# Designing a minibinder against a putative pre-16S rRNA nuclease

The target is a putative pre-16S rRNA nuclease from a Planctomycetota bacterium, and the sequence used here may be just one domain of the protein.

Target sequence: MRNAGAALALDLGAKRCGLAVTDALRLSLQPLDALPHGLEDPRLADALASLFDERDLCTFVLGLPLNMDGSEGPAAQAVRACGARLAARFPAVRVTYQDERLSSKEAEELLREQGLHGRKARAARDSASALVILRDWIRAQEP

Starting binder, 87 residues: MSRLERANIRFAEAVELFLSRSREYLAAKHQRGERLTPALVKTAFEDFEFALEQNALEAGEDFARRTSREGMRRFRAIIEKALRAQQ

Here is the predicted structure of the unmutated complex.
Amino acid sequence: MRNAGAALALDLGAKRCGLAVTDALRLSLQPLDALPHGLEDPRLADALASLFDERDLCTFVLGLPLNMDGSEGPAAQAVRACGARLAARFPAVRVTYQDERLSSKEAEELLREQGLHGRKARAARDSASALVILRDWIRAQEP
Amino acid sequence: MSRLERANIRFAEAVELFLSRSREYLAAKHQRGERLTPALVKTAFEDFEFALEQNALEAGEDFARRTSREGMRRFRAIIEKALRAQQ
Repeated sequence: MRNAGAALALDLGAKRCGLAVTDALRLSLQPLDALPHGLEDPRLADALASLFDERDLCTFVLGLPLNMDGSEGPAAQAVRACGARLAARFPAVRVTYQDERLSSKEAEELLREQGLHGRKARAARDSASALVILRDWIRAQEP
Repeated sequence: MSRLERANIRFAEAVELFLSRSREYLAAKHQRGERLTPALVKTAFEDFEFALEQNALEAGEDFARRTSREGMRRFRAIIEKALRAQQ
């Protein structure tokens, strides 16, 4: 299985980054606490690097904020620039992109379906968009 | 067959899939010369338990408990075998 190993979805904002991760077997999705570092913050890469201590990460999935007509604007270009910096920092990690034009209703539905509580429920609220990004990416990988 | 019986079967099938993927993943990791560190093992157990919880939501409570306990036991044996193999 070429894609064995954990995938991490990033919802890159100006001041924070939402996170969601699969387990190494890609059997489940779970939110992680959002990072207090946006796409232009030089500290973002170091914060991401600490996750490798506990997880066999092989792929970053960056949410790509396309225009309504599917074209890329300044926001999408900024995400791609961040992705290039991450690819340079983590050369063993595949960096890929996922269209994030999904509604918040889908994020709320995903949270309800998971039945999360406690810390994971708080992470889910803060990283709901990252969960949707990851779920959509996973669905695109299935035959 | 009832809705509950189907949900129980789906959960049991999911557990078998999880265990099969675990064996494949660890075998491939070993073949690449990659080590299981204590931190990775801890996360693997936490993630396996979480996956069981998420997939057991519709199954009967007693069935899910028994099946999850057995799944965790089998996963532990898989991990222990992988740890021995890397020594």

The site on the target takes in a loop running from D23 to S28, the strand that follows it, and a helix end and loop from F52 to D56. Loop residues near the N-terminus and around K120 flank it. The binder meets this surface mainly with its helices 1 and 2.

All structures and outcomes here are computed, and no experiment backs them. Each step mutates the parent, meaning the best design so far, and is compared with it.

## Step 1: D47T

What happens when an aspartate in binder helix 2 becomes threonine? The modelled interaction gets much weaker, and the starting design remains the parent.

Binder D47 lies against target D23, hydrogen-bonds to target Q30 and forms a salt bridge with target R55. With threonine, the binder cannot be placed reliably. Threonine is uncharged and branches close to the backbone, so it probably cannot link these separate parts of the site as a carboxylate does.

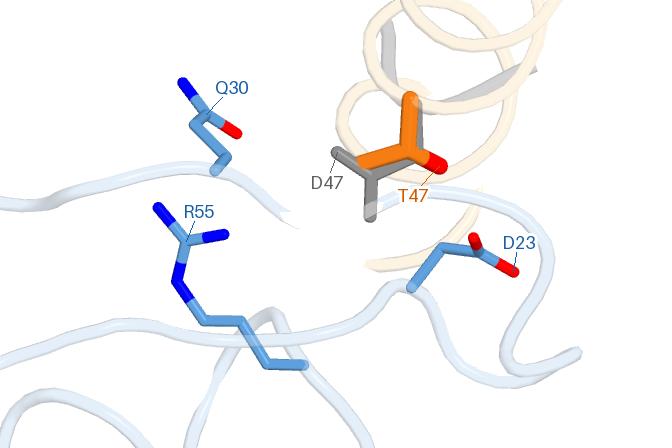
Binder mutation D47T near target D23, Q30 and R55, with the old side chain in gray, the new one in orange and target residues in blue. Only one of the repeated predictions is pictured each time, with dashes for its possible hydrogen bonds; some don't hold up in repeat predictions, and the text doesn't count them.

## Step 2: R21Q/K29R/A51R

How does the binder respond to R21Q and K29R in helix 1 together with A51R in helix 2? The result is a far weaker modelled interaction, so all three are dropped.

In the parent, R21 hydrogen-bonds to the backbone of target L25 and rests on target L27. Binder K29 pairs with target D56, while binder A51 just grazes target L27 and S28. The variant has no dependable pose. A bulky arginine might crowd the loop beside position 51, but the mutations cannot be judged separately.

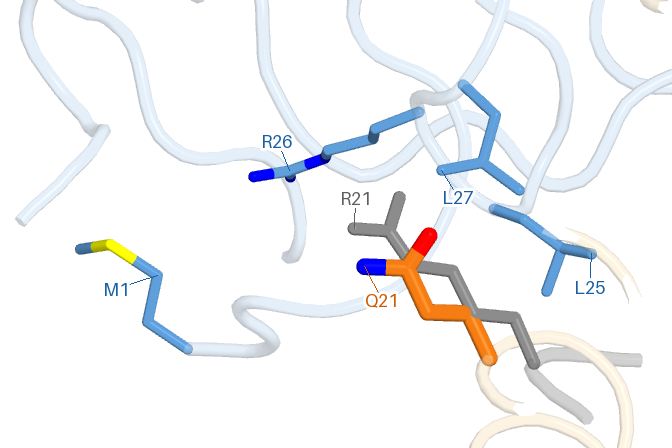
Binder mutation R21Q, shown with target M1, L25, R26 and L27.

## Step 3: L40M

Can methionine stand in for a leucine in helix 2? The modelled interaction weakens, and leucine stays.

Binder L40 sits against target E54 and R55, whereas methionine only skims the stretch from F52 to R55. Elsewhere, binder F18 gains contact with target L25, and binder F50 loses target S28. Methionine is also hydrophobic, but it seems to settle less well on this charged patch.

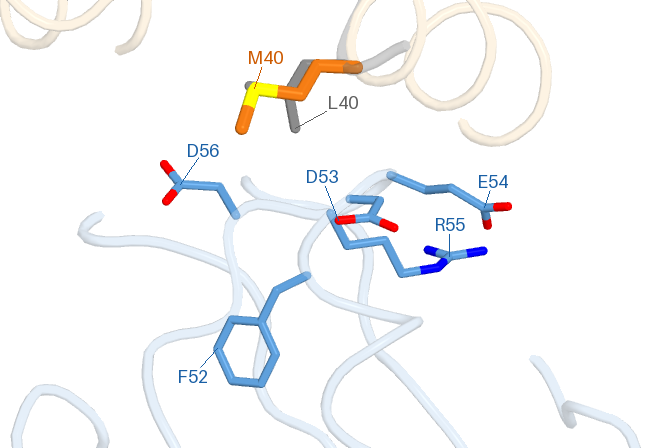
Binder mutation L40M beside target residues F52 to D56.

## Step 4: T43V

What does exchanging a hydroxyl for a methyl group in helix 2 do? It makes the modelled interaction much weaker, and the parent is retained.

Binder T43 touches target E54 and R55 and hydrogen-bonds to the E54 backbone. Valine has nearly the same shape and keeps touching both, but it cannot form that bond. Binder F50 also slips off target S28. Because the shape changes so little, the lost hydrogen bond is the likeliest cause.

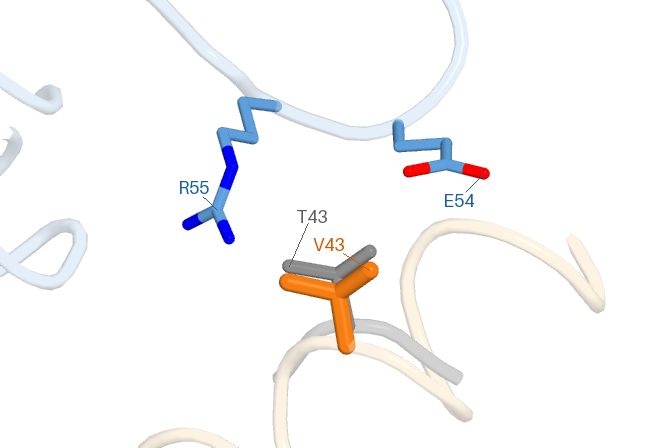
Binder mutation T43V next to target E54 and R55.

## Step 5: E24N

Does it matter if a glutamate in helix 1 becomes a neutral asparagine? The modelled interaction stays about the same, and the mutation is not taken up.

Neither side chain at binder position 24 makes lasting contact with the target, which probably explains the tolerance. Binder T43 loses its packing against target E54, at no evident cost.

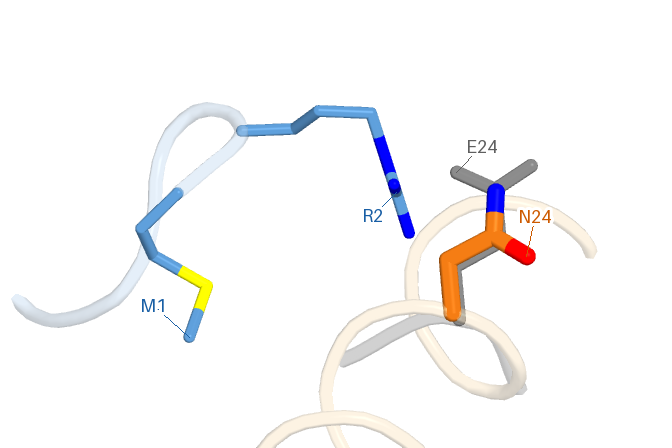
Binder mutation E24N, shown with target M1 and R2.

## Step 6: Y25D/A39E/L40Y

What follows from Y25D in helix 1 combined with A39E and L40Y in helix 2? The modelled interaction weakens sharply, and none is kept.

Binder Y25 covers target A24, L25 and D56 and hydrogen-bonds to D56. Binder A39 and L40 both meet target E54, with L40 also touching R55. No convincing placement emerges for the variant. It removes a ring and puts new negative charges near an acidic patch, so repulsion is plausible, though the tyrosine at 40 may contribute too.

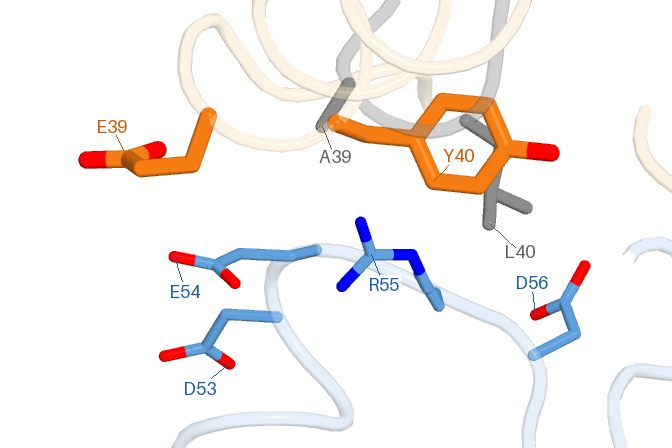
Binder mutations L40Y and A39E near target D53, E54, R55 and D56.

## Step 7: L40I/F50R/Q54I

How do these three mutations along helix 2 fare together? They give a weaker modelled interaction and are set aside.

Binder I40 loses leucine's hold on target E54 and R55. Binder F50 lay against target S28, Q30, L116 and K120, but arginine merely brushes S28. Binder position 54 stays peripheral, near target Q114.

The binder also shifts. Its R21 finds the target's R26 backbone and E142, and its Y25 reaches target G5, but its T43 lets go of target E54 and R55. The new contacts apparently fail to repay the losses, and no single mutation can be blamed.

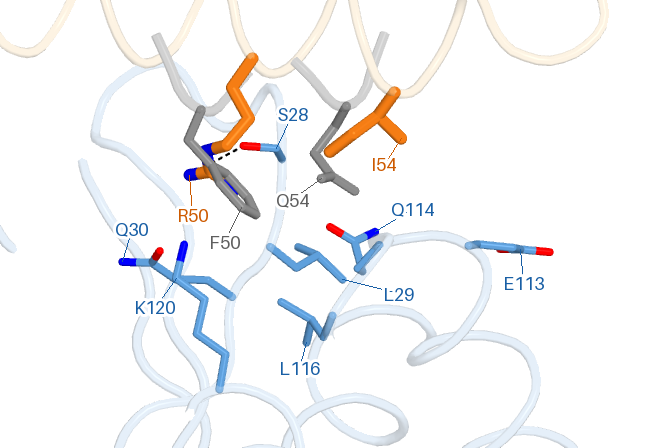
Binder mutations F50R and Q54I, shown with target S28 to Q30, E113, Q114, L116 and K120.

## Step 8: D47Q/Q54N/L57W

What about two new amides and a tryptophan in helix 2? The modelled interaction becomes far weaker, leaving the parent in place.

Binder Q54 and L57 only graze the target around Q114, whereas binder D47 engages target D23, Q30 and R55. The variant's position on the target is uncertain. Glutamine can hydrogen-bond but cannot make the salt bridge to R55. That fits the result with D47T, although the other mutations may add to the effect.

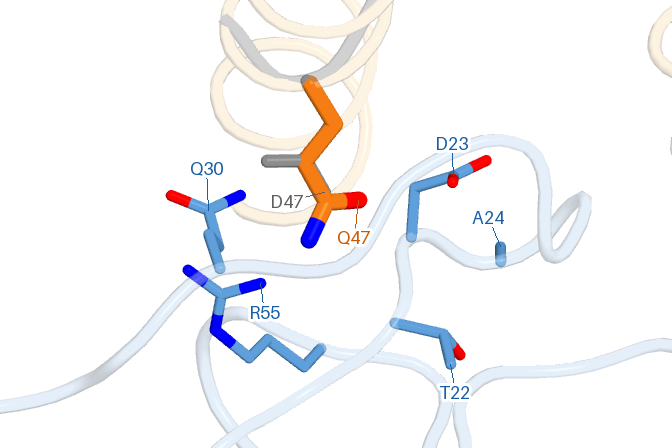
Binder mutation D47Q, with the variant laid onto the parent's pose, near target T22, D23, A24, Q30 and R55.

## Step 9: E24D/Y25R/T43I

How does the design take E24D and Y25R in helix 1 plus T43I in helix 2? A much weaker modelled interaction results, and the set is discarded.

Again there is no trustworthy pose. Binder E24 had no lasting contact to lose. Y25R, however, removes the ring lying over target A24, L25 and D56, and T43I removes the hydroxyl bonded to the target's E54 backbone. Step 4 suggests that the latter loss could be enough by itself.

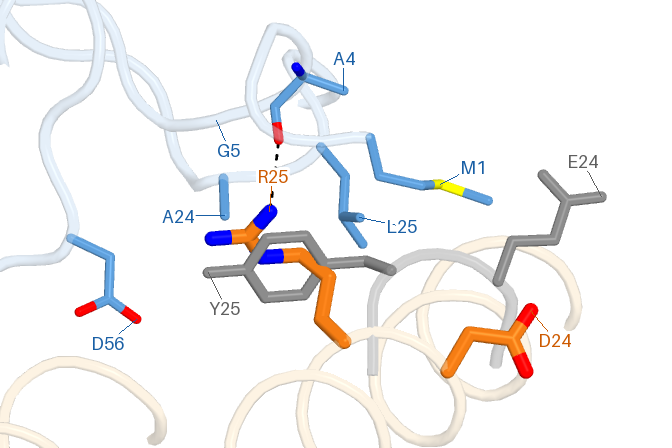
Binder mutations Y25R and E24D, shown with target M1, A4, G5, A24, L25 and D56.

## Step 10: S22T

What does adding a methyl group to a serine in helix 1 do? The modelled interaction gets stronger, and S22T is carried forward in a new parent.

Serine and threonine at binder position 22 both make only glancing contact with target L25. The gains appear nearby, where binder L17 now meets target L27 and binder F18 meets target D23 and L25. Helix 1 may sit more snugly on the loop, but threonine's own contacts do not explain why.

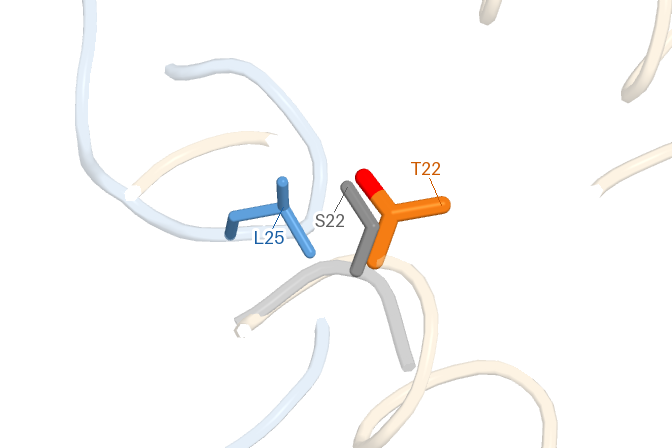
Binder mutation S22T beside target L25.

## Step 11: F50W

How does tryptophan compare with phenylalanine in helix 2? Here the modelled interaction becomes much stronger, and F50W joins the parent.

In the step 10 design, binder F50 rests on target Q30, L116 and K120. Tryptophan keeps Q30 and K120, trades L116 for P31, and hydrogen-bonds to the backbone of target L29. Binder E53 also gains a salt bridge with target R119. The indole probably suits this strand because it offers both a broad face and an NH donor, which phenylalanine lacks.

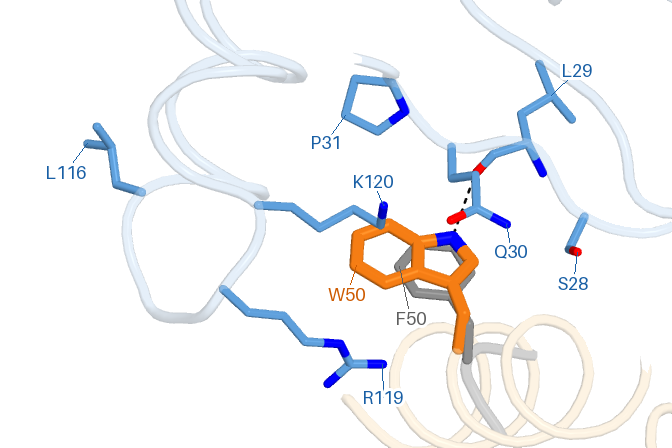
Binder mutation F50W among target S28 to P31, L116, R119 and K120.

## Step 12: L40Y

What does tyrosine do at binder position 40 when introduced alone? It greatly weakens the modelled interaction and is not kept.

Binder L40 now lies against target R55 and D56, while tyrosine makes only light contact from D53 to D56. Binder T43 loses its hydrogen bond to the target's E54 backbone, and binder D47 loses contact with target D23. The rigid ring may fit poorly here and unsettle its neighbours along helix 2.

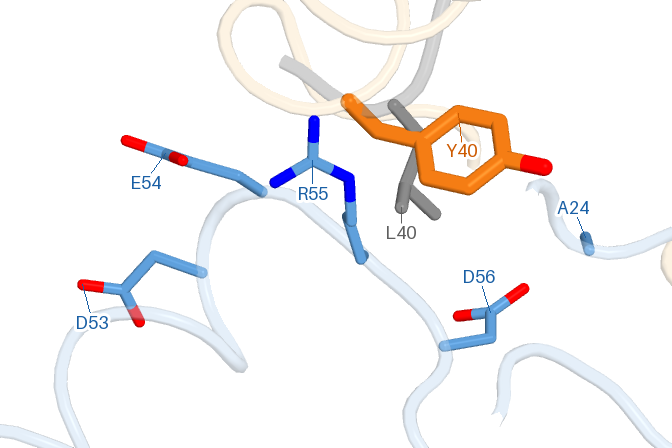
Binder mutation L40Y near target A24 and D53 to D56.

## Step 13: F18Y/R21K/L40K

What comes of F18Y and R21K in helix 1 alongside L40K in helix 2? The modelled interaction strengthens, and all three pass into the new parent.

Binder Y18 keeps phenylalanine's contacts with target D23, L25 and L27, and binder K21 keeps arginine's with L25 and L27. Binder K40 exchanges leucine's contact with target R55 for D53 and E54, and adds a salt bridge to D56. Elsewhere, binder Y25 reaches target G5 and binder E53 settles against target R119.

Lysine brings a positive charge to this acidic patch, which methionine, isoleucine and tyrosine do not. That is a plausible source of the gain, but no variant isolates it.

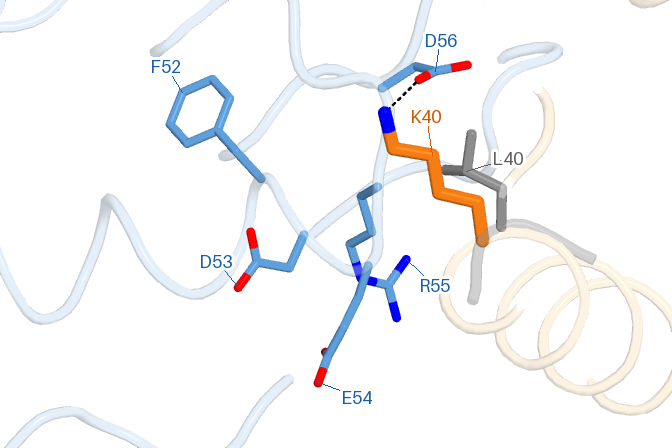
Binder mutation L40K beside target residues F52 to D56.

## Step 14: T22S

What if binder position 22 returns to serine? The modelled interaction is essentially unchanged, and the parent keeps threonine.

Both residues just brush target L25. The advantage seen in step 10 therefore seems to depend on the surrounding sequence, and it may no longer matter after the later mutations.

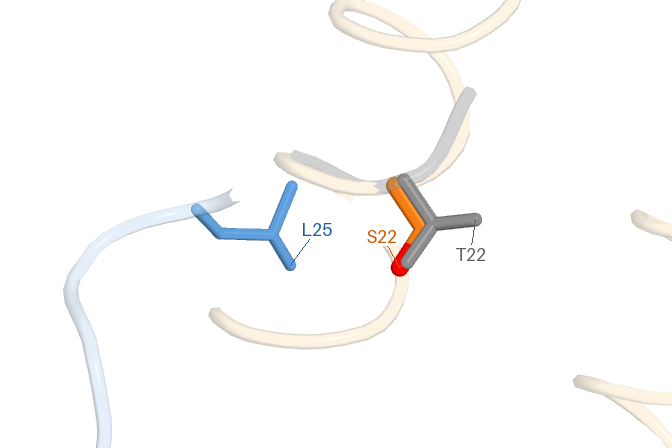
Binder mutation T22S beside target L25.

## Step 15: Y25K

Can lysine replace the tyrosine at position 25 in helix 1? The modelled interaction is far weaker with it, so tyrosine stays.

By now binder Y25 hydrogen-bonds to target R2 and D56 and nestles against A4, G5, A24, L25 and D56. Lysine retains only the contacts with A24 and L25. Although D56 is acidic, a positive charge does not appear to substitute for a broad ring with a hydroxyl. The combinations containing Y25D and Y25R agree with this reading.

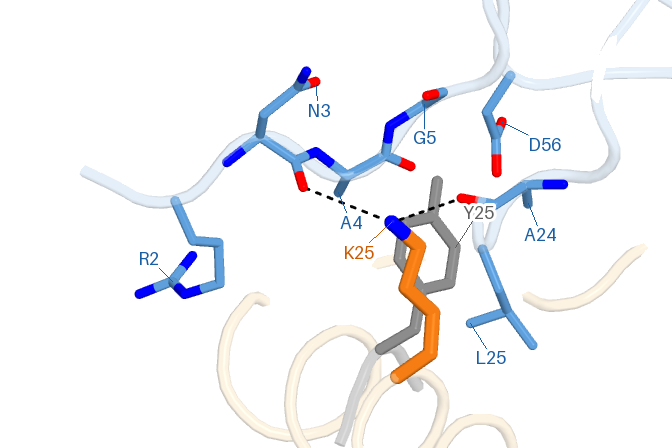
Binder mutation Y25K among target R2 to G5, A24, L25 and D56.

## Step 16: E49V

What is the effect of turning a glutamate in helix 2 into valine? Little changes in the modelled interaction, and the parent stands.

Either residue at binder position 49 only grazes target R119. Glutamate makes no salt bridge here, so its charge probably contributes little.

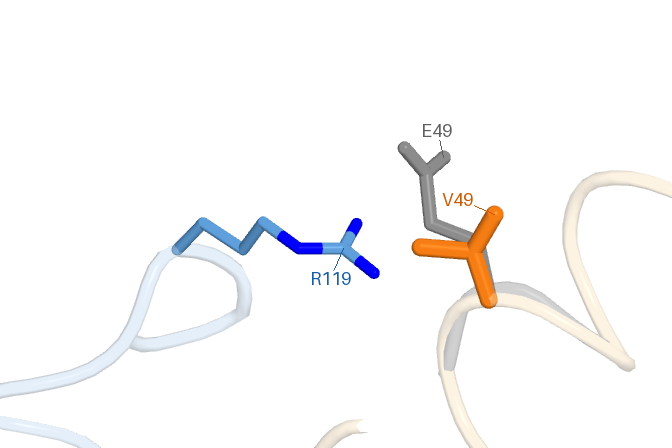
Binder mutation E49V near target R119.

## Step 17: A39K

How does lysine fare in place of an alanine in helix 2? The modelled interaction holds roughly level, and the mutation is not adopted.

Binder A39 lightly touches target D53 and E54. Lysine makes fuller contact with D53 but forms no salt bridge. Simply placing a positive charge near the acidic patch does not seem to be enough.

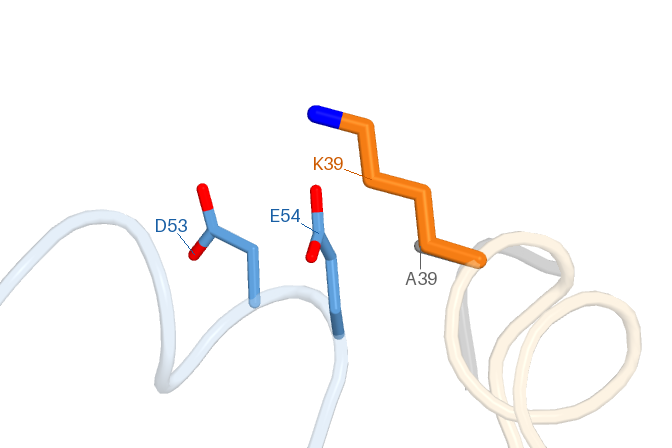
Binder mutation A39K next to target D53 and E54.

## The resulting design

The best design overall comes from step 13 and carries F18Y/R21K/S22T/L40K/F50W. Its modelled interaction is much stronger than that of the starting binder, and its interface is predicted with confidence.

Final sequence: MSRLERANIRFAEAVELYLSKTREYLAAKHQRGERLTPAKVKTAFEDFEWALEQNALEAGEDFARRTSREGMRRFRAIIEKALRAQQ

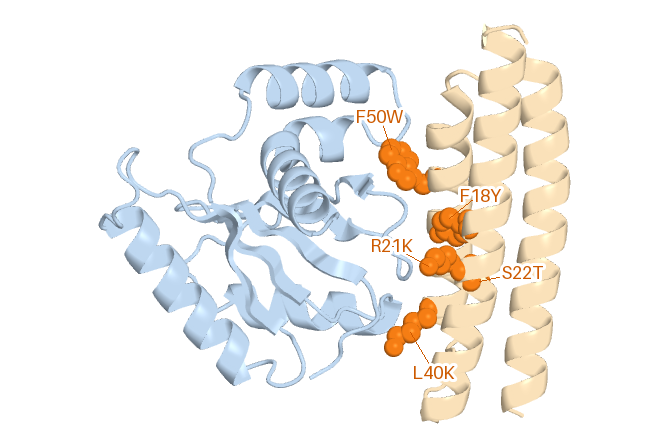
The whole final complex, with the target in pale blue, the binder in pale orange and side chains that differ from the start as orange spheres.

## What this target wants from a binder

On binder helix 2, the predictions favor tryptophan at 50, lying along the target's strand and bonding to its L29 backbone. They also favor aspartate at 47 for target Q30 and R55, and threonine at 43 for the target's E54 backbone. Lysine at 40 pairs with target D56, though its benefit is seen only in combination, and glutamate at 53 pairs with target R119.

On binder helix 1, the predictions favor tyrosine at 25, which joins the target's N-terminal loop to A24, L25 and D56. Binder L17, Y18 and K21 supply nonpolar surface for the target's loop around L25 and L27, and binder K29 adds a salt bridge to target D56. Binder positions 22, 24, 39 and 49 look more forgiving, at least for the single mutations tried.

The predictions argue against removing the charge at binder position 47, the hydroxyl at 43 or the ring at 25, and against methionine or tyrosine at 40. Extra negative charge facing target D53, E54 and D56 also looks risky, although that evidence comes only from combined mutations.